User: Which surface of the target does this 73-residue minibinder cover? The target is an HTH araC/xylS-type domain-containing protein from Pseudomonadota, possibly just one domain of it.

Target: MIRFINCFRRRADVSPEEFRRHWSDPQFAALVERIVKATGAKRSTRNLSLQLPDINERLMQERGQEEPFDAVLEYWWDNARDLMAALGSPEGEKLLAEMRRLQESFVDFPRSRAFFTEAN

Starting binder: GKMSREDVARLARERIAELGVNLSEADIKSIVGAVVNLMLLDSPDGLIPESSEDIDQILRMVDQAVDLLERLN

This is the structural model for those sequences.
Amino acid sequence: MIRFINCFRRRADVSPEEFRRHWSDPQFAALVERIVKATGAKRSTRNLSLQLPDINERLMQERGQEEPFDAVLEYWWDNARDLMAALGSPEGEKLLAEMRRLQESFVDFPRSRAFFTEAN
Amino acid sequence: GKMSREDVARLARERIAELGVNLSEADIKSIVGAVVNLMLLDSPDGLIPESSEDIDQILRMVDQAVDLLERLN
Repeated sequence: MIRFINCFRRRADVSPEEFRRHWSDPQFAALVERIVKATGAKRSTRNLSLQLPDINERLMQERGQEEPFDAVLEYWWDNARDLMAALGSPEGEKLLAEMRRLQESFVDFPRSRAFFTEAN
Repeated sequence: GKMSREDVARLARERIAELGVNLSEADIKSIVGAVVNLMLLDSPDGLIPESSEDIDQILRMVDQAVDLLERLN
């Protein structure tokens, strides 16, 4: 099982409430489902971070951790072959460009992270 | 100069051949497509510089994709 994990931080000019509205917009959800279909992903998850300012502050102070991410998006594939086919998908490429454009209004890309994981 | 999607694809296929790995044509197409898509990510004109840095990145991404398929399948 291989995942693509995209951790987002909101833009400085976007409140947590505004970010939640964008994250919950049906247009965003629909675009995720189109990406799933075009790439053959077996599963996707969209998670908002809980608003835990005092707990988060404690973790930052005591462990030197940076601010938490505001949300996490995941896509799942069974294996490396399926992932490689997904990455090579022309329709997948087009939809990811649309996703980038949609996210520009509320995501701080330089402070966001994306990476691939292997299940242990 | 600049490189098109076809130029990137050609370099990627040449690199796969250079590596001498035993891959199916389906796997070769997937690697080439992935490298092309990633190199041209958000390119407004569908082109990238023909620089040594970009060429080296194409080759390293091919090597990485091949390694991933061999280790995780």

Reply: Mainly a helical stretch, with a nonpolar patch at A80, M84 and L87 flanked by charged R81, E93 and R100. The binder's second and third helices cover the patch, while its D27, R5 and D42 pair with those three charges, respectively. All structures and changes in binding here are computed, and none is confirmed by measurement.

User: Label the first candidate, L68->F/L69->F, as a predicted gain, loss or neutral for binding.

Reply: Loss. In the binder's third helix, F68 extends its reach from target A80 to I2, L83 and M84, while F69 keeps R81 and M84 but loses A80. Two rings may fit less well than two leucines, despite covering more surface.

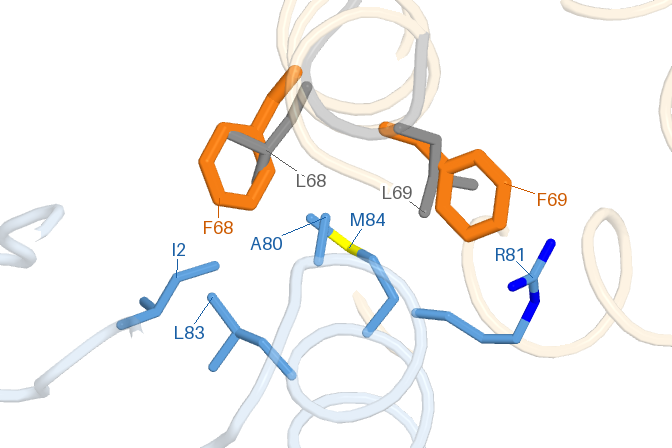
L68->F/L69->F beside target A80, R81 and M84, with old side chains gray, new ones orange and target residues blue. These views use one predicted model apiece and draw its polar contacts as dashes; only those that persist from model to model count as bonds in the text.

User: Is S30->H/N73->I predicted to improve on the incumbent, the best design so far?

Reply: No, it's a step backward. H30, in the second helix, adds target A85 to its M84 contact, and I73, at the binder's tip, still lies against target R81. The contacts don't explain the decline.

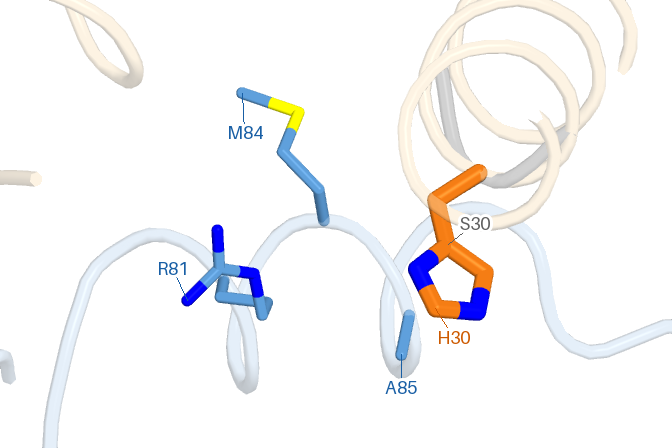
S30->H near target R81, M84 and A85.

User: Gain, loss or no change expected from A65->K/L72->I?

Reply: A large loss, with no reliable placement of the binder. A65 sits against target M84, and L72 against target E118. A long, charged lysine may not fit where alanine does, though the two edits can't be separated.

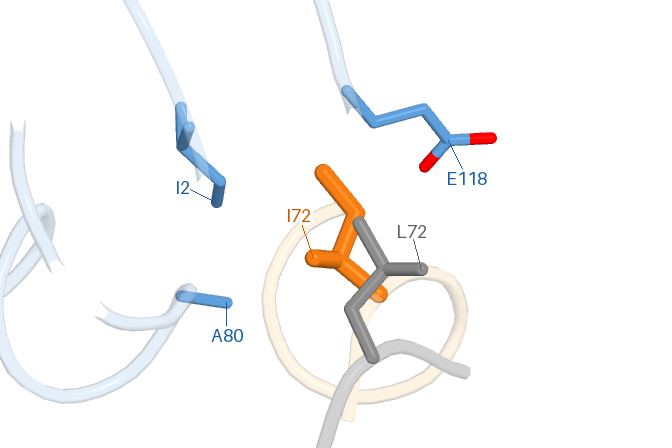
L72->I with target I2, A80 and E118.

User: How would you label the prediction for S30->N/A34->T?

Reply: Gain, making this the incumbent. N30 touches target A85 as well as M84. T34 keeps alanine's contact with target L87, adds M84, and hydrogen-bonds to the backbone of M84 and G88. Threonine offers both a methyl and a hydroxyl, which plausibly suits a nonpolar patch edged by accessible backbone.

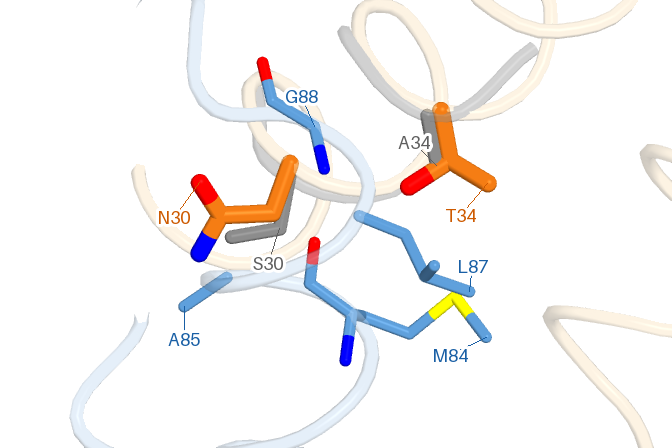
S30->N/A34->T against target M84, A85, L87 and G88.

User: Is D27->Q/T34->Y an expected improvement?

Reply: No, a big step backward, and the complex can't be modelled with confidence. Glutamine removes the charge that pairs with target R81, and tyrosine is probably too large for threonine's place beside target M84 and L87.

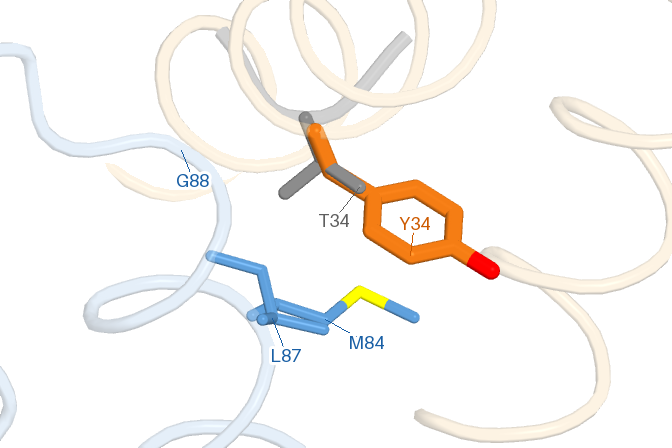
T34->Y with target M84, L87 and G88.

User: Predicted gain, loss or no change from R5->A/L68->V?

Reply: A large loss. In the first helix, A5 gives up the salt bridge to target E93. The shorter V68 only grazes target A80 and M84, and binder L72 loses a backbone hydrogen bond to A80. Both ends of the interface appear to loosen.

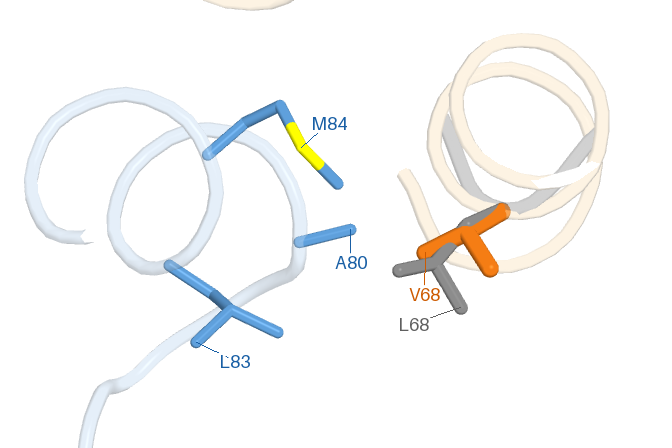
L68->V near target A80, L83 and M84.

User: What label does N37->L/D42->N get in the predictions?

Reply: Loss, by a wide margin. Binder N37 hydrogen-bonds to the backbone of target L87, G88 and S89. Leucine's side chain can't, and it retains only contact with E93. In the binder's loop, neutral N42 also forfeits the salt bridge to target R100.

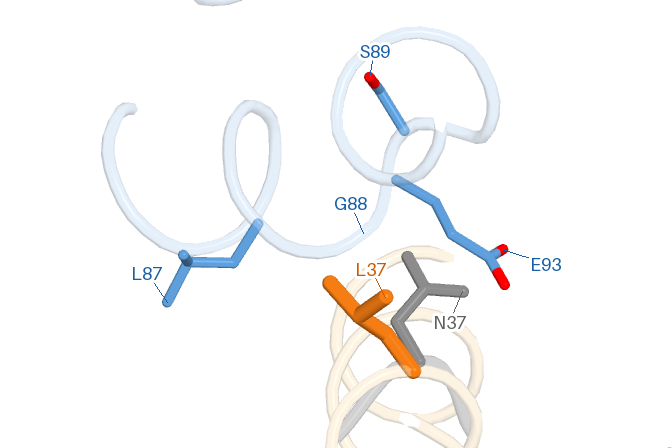
N37->L beside target L87, G88, S89 and E93.

User: Is L47->E/L72->E/N73->D predicted to beat the incumbent?

Reply: Yes, an improvement, and all three edits carry forward. D73 turns hydrogen bonding with target R81 into a salt bridge. E72 leaves target I2 and E118 for N79 and A80, still hydrogen-bonding to the A80 backbone. Loop position 47 has no lasting target contact either way. Acids near R81 are a plausible explanation, but no edit is isolated.

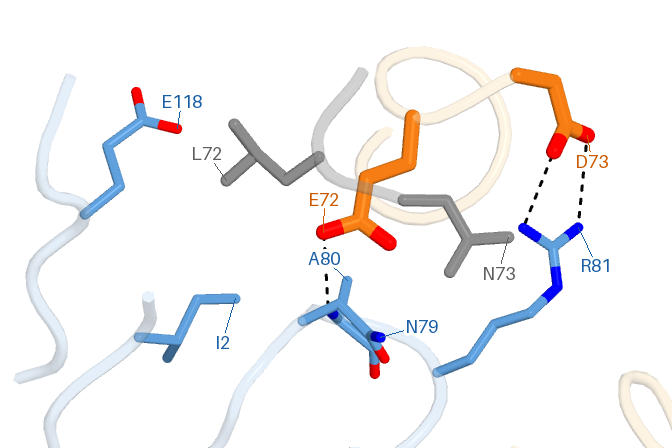
L72->E/N73->D with target N79, A80, R81 and E118.

User: Computed gain, loss or no change from D27->Q/L68->F?

Reply: A large loss. Q27 hardly reaches target R81, so that salt bridge goes. F68 again spreads over target I2, A80, L83 and M84, evidently without making up for it.

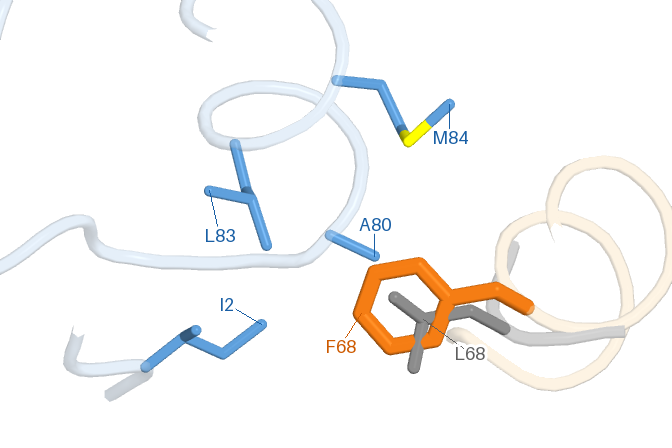
L68->F among target I2, A80, L83 and M84.

User: Label L38->F/L41->R by its expected effect on binding.

Reply: Gain, so it becomes the incumbent. In the second helix, F38 reaches target L87, which L38 doesn't. R41 trades leucine's contact with target L96 for a salt bridge to E93, though it lies against the like-charged R100. Meanwhile binder R5 loses E93, and N37 its bond to target G88. The added nonpolar contact may outweigh those costs.

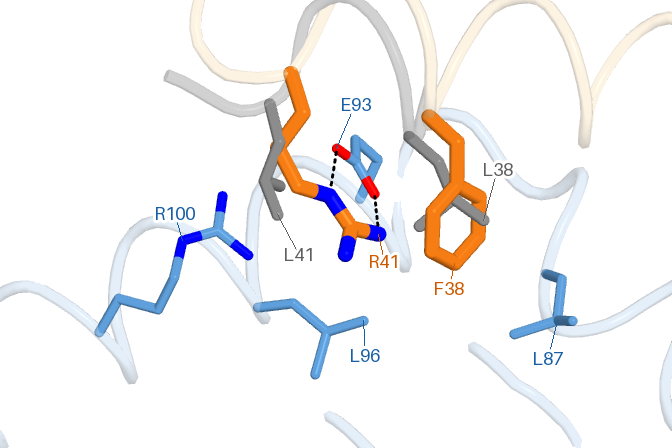
L38->F/L41->R near target L87, E93, L96 and R100.

User: Does T34->S/N37->E/E72->Y improve predicted binding?

Reply: No, it falls far behind, with no dependable binding arrangement. All three original residues hydrogen-bond to target backbone. Serine lacks threonine's methyl, E37 would bring a negative charge near target E93, and tyrosine adds bulk by target A80. Any of these could contribute.

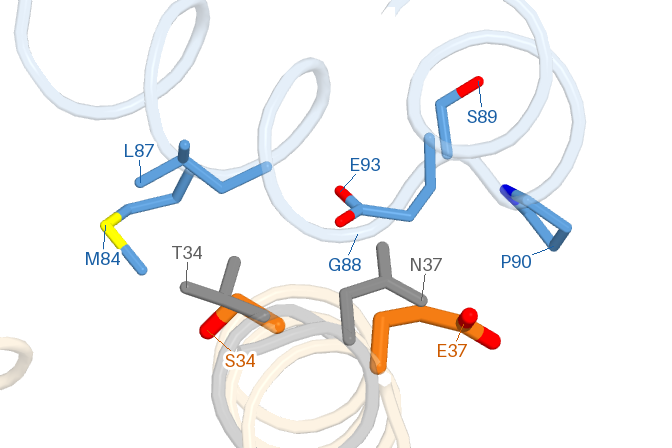
T34->S/N37->E with target M84, L87, S89 and E93.

User: Gain, loss or no change in the prediction for D27->N/L68->E?

Reply: A large loss, and the binder's position is uncertain. N27 lacks the charge to pair with target R81, while E68 would put an acid against nonpolar target A80, where shedding water is probably costly.

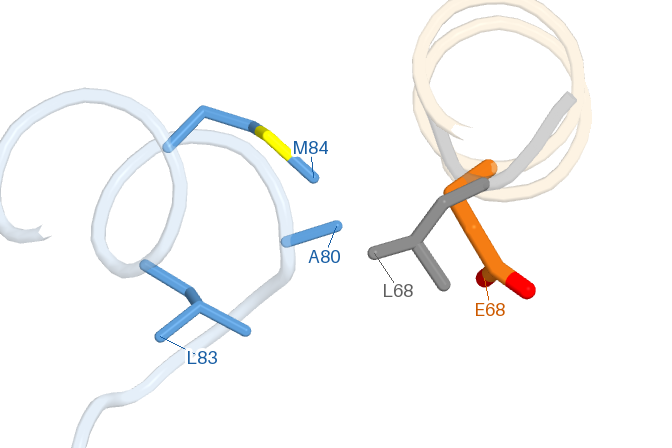
L68->E near target A80, L83 and M84.

User: Which predicted label fits N37->L/D73->S?

Reply: Loss. L37 rests against target G88 without asparagine's backbone bonds to L87 and S89. S73 drops the salt bridge to target R81 and makes no lasting contact. Two polar anchors disappear together.

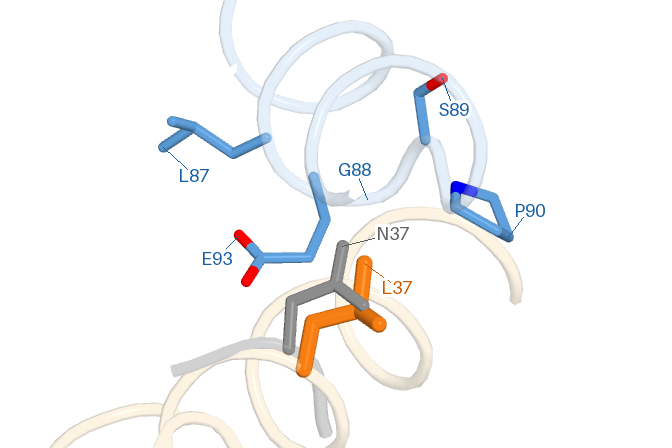
N37->L alongside target L87, G88 and S89.

User: Is G33->Y/N37->Y an improvement in the modelling?

Reply: No, it's a long way back. Where G33 only brushes target L87 and G88, Y33 covers G88, P90 and E93 and hydrogen-bonds to E93. But Y37 loses asparagine's backbone bonds, binder T34 loses its bond to target M84, and R41 its salt bridge. The rings may push the second helix out of place.

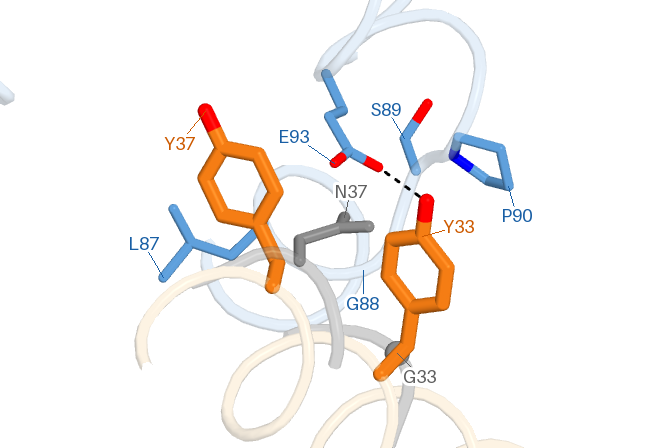
G33->Y/N37->Y by target G88, P90 and E93.

User: Expected gain, loss or no change from G33->T/R41->F?

Reply: Loss. T33 gains a backbone hydrogen bond to target G88, but F41 leaves target E93 and R100 and finds no steady partner. Binder R5 recovers E93 and N37 recovers G88, while L69 slips off target M84. These mixed changes give no clear cause.

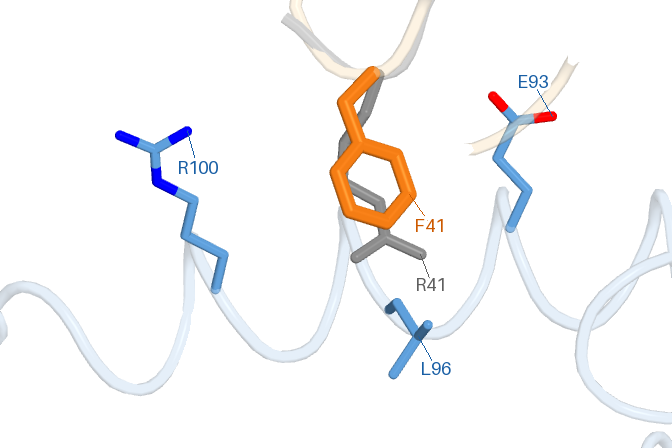
R41->F with target E93, L96 and R100.

User: Label the computed result for N30->R/R41->K/E72->Q.

Reply: Loss, a large one, with no trustworthy model of the complex. R30 would add bulk and positive charge by target M84 and A85, near R81. K41 shortens the reach toward target E93, and Q72 removes an acid near R81. Charge mismatch is one possible reason.

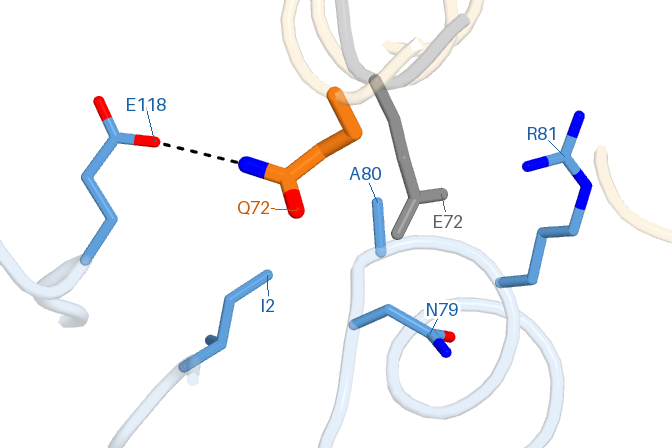
E72->Q near target N79, A80 and R81.

User: Is N37->K/D73->Q expected to improve on the incumbent?

Reply: No, it's a major step backward. K37 touches target E93 but forms no salt bridge and loses asparagine's backbone bonds. Q73 only skims target R81 instead of pairing with it. Binder T34's bond to target M84 and R41's salt bridge also go, suggesting a wider disturbance.

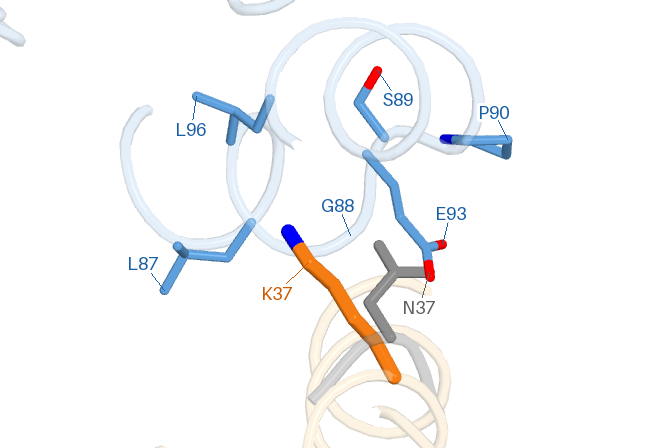
N37->K beside target L87, S89 and E93.

User: Gain, loss or no change predicted from T34->A/R41->L?

Reply: No change to speak of, so the incumbent stays. A34 keeps only target L87, losing the backbone bonds, and L41 has no steady contact. Binder L69 loses target M84, but I31 picks it up, and R5 regains target E93. Such compensation may make T34 and R41 dispensable here, with F38 still present.

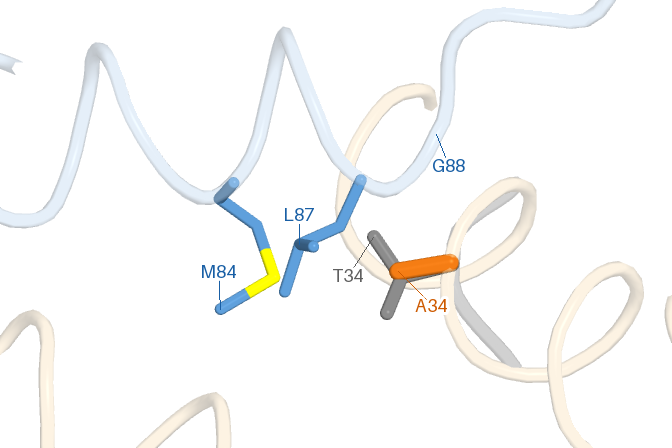
T34->A against target M84, L87 and G88.

User: How is L68->I/E72->R labelled for predicted binding?

Reply: Loss. I68 has only a faint contact with target A80. R72 still touches A80 and gains a salt bridge to target E118, but gives up N79 and the backbone bonds to A80 and R81. The new ion pair apparently doesn't repay the looser fit.

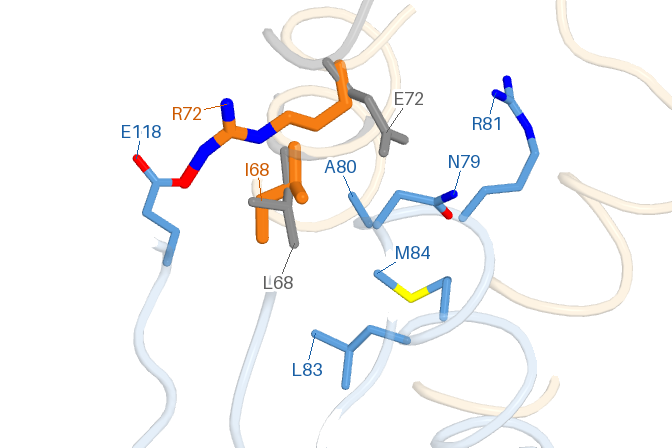
L68->I/E72->R with target N79, A80, R81 and E118.

User: Which design comes out best overall?

Reply: The incumbent, carrying S30->N/A34->T/L38->F/L41->R/L47->E/L72->E/N73->D. It is predicted to bind far better than the starting binder, with a confidently modelled interface.

Final binder: GKMSREDVARLARERIAELGVNLSEADIKNIVGTVVNFMLRDSPDGEIPESSEDIDQILRMVDQAVDLLERED

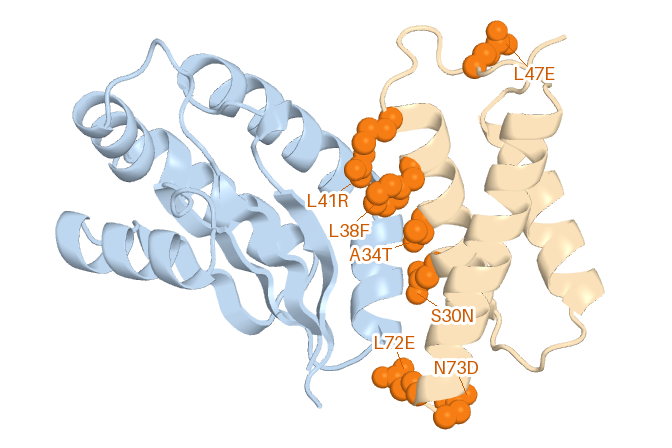
The whole final complex, with the target pale blue, the binder pale orange and side chains that differ from the start as orange spheres.

User: What does this target want from a binder?

Reply: Every candidate combines edits, so preferences at single positions are inferences. The predictions favor covering target A80, M84 and L87 with closely fitted side chains: alanine at binder 65, leucines at 68 and 69, phenylalanine at 38, and modestly sized residues at 30 and 34, such as asparagine and threonine.

Around that patch, they favor aspartates at binder 27 and 73 for target R81, with E72 bonding to the nearby backbone and R71 pairing with target E118. Asparagine at 37 suits the backbone around target L87 to S89, and every candidate replacing it fares worse. Target E93 takes an arginine, apparently from either binder 5 or 41.

They disfavor neutralizing the acids around R81, replacing L68, and crowding binder 33, 34 or 37 with aromatic rings. Extra contacts seem to offer little when they cost the existing backbone bonds and salt bridges.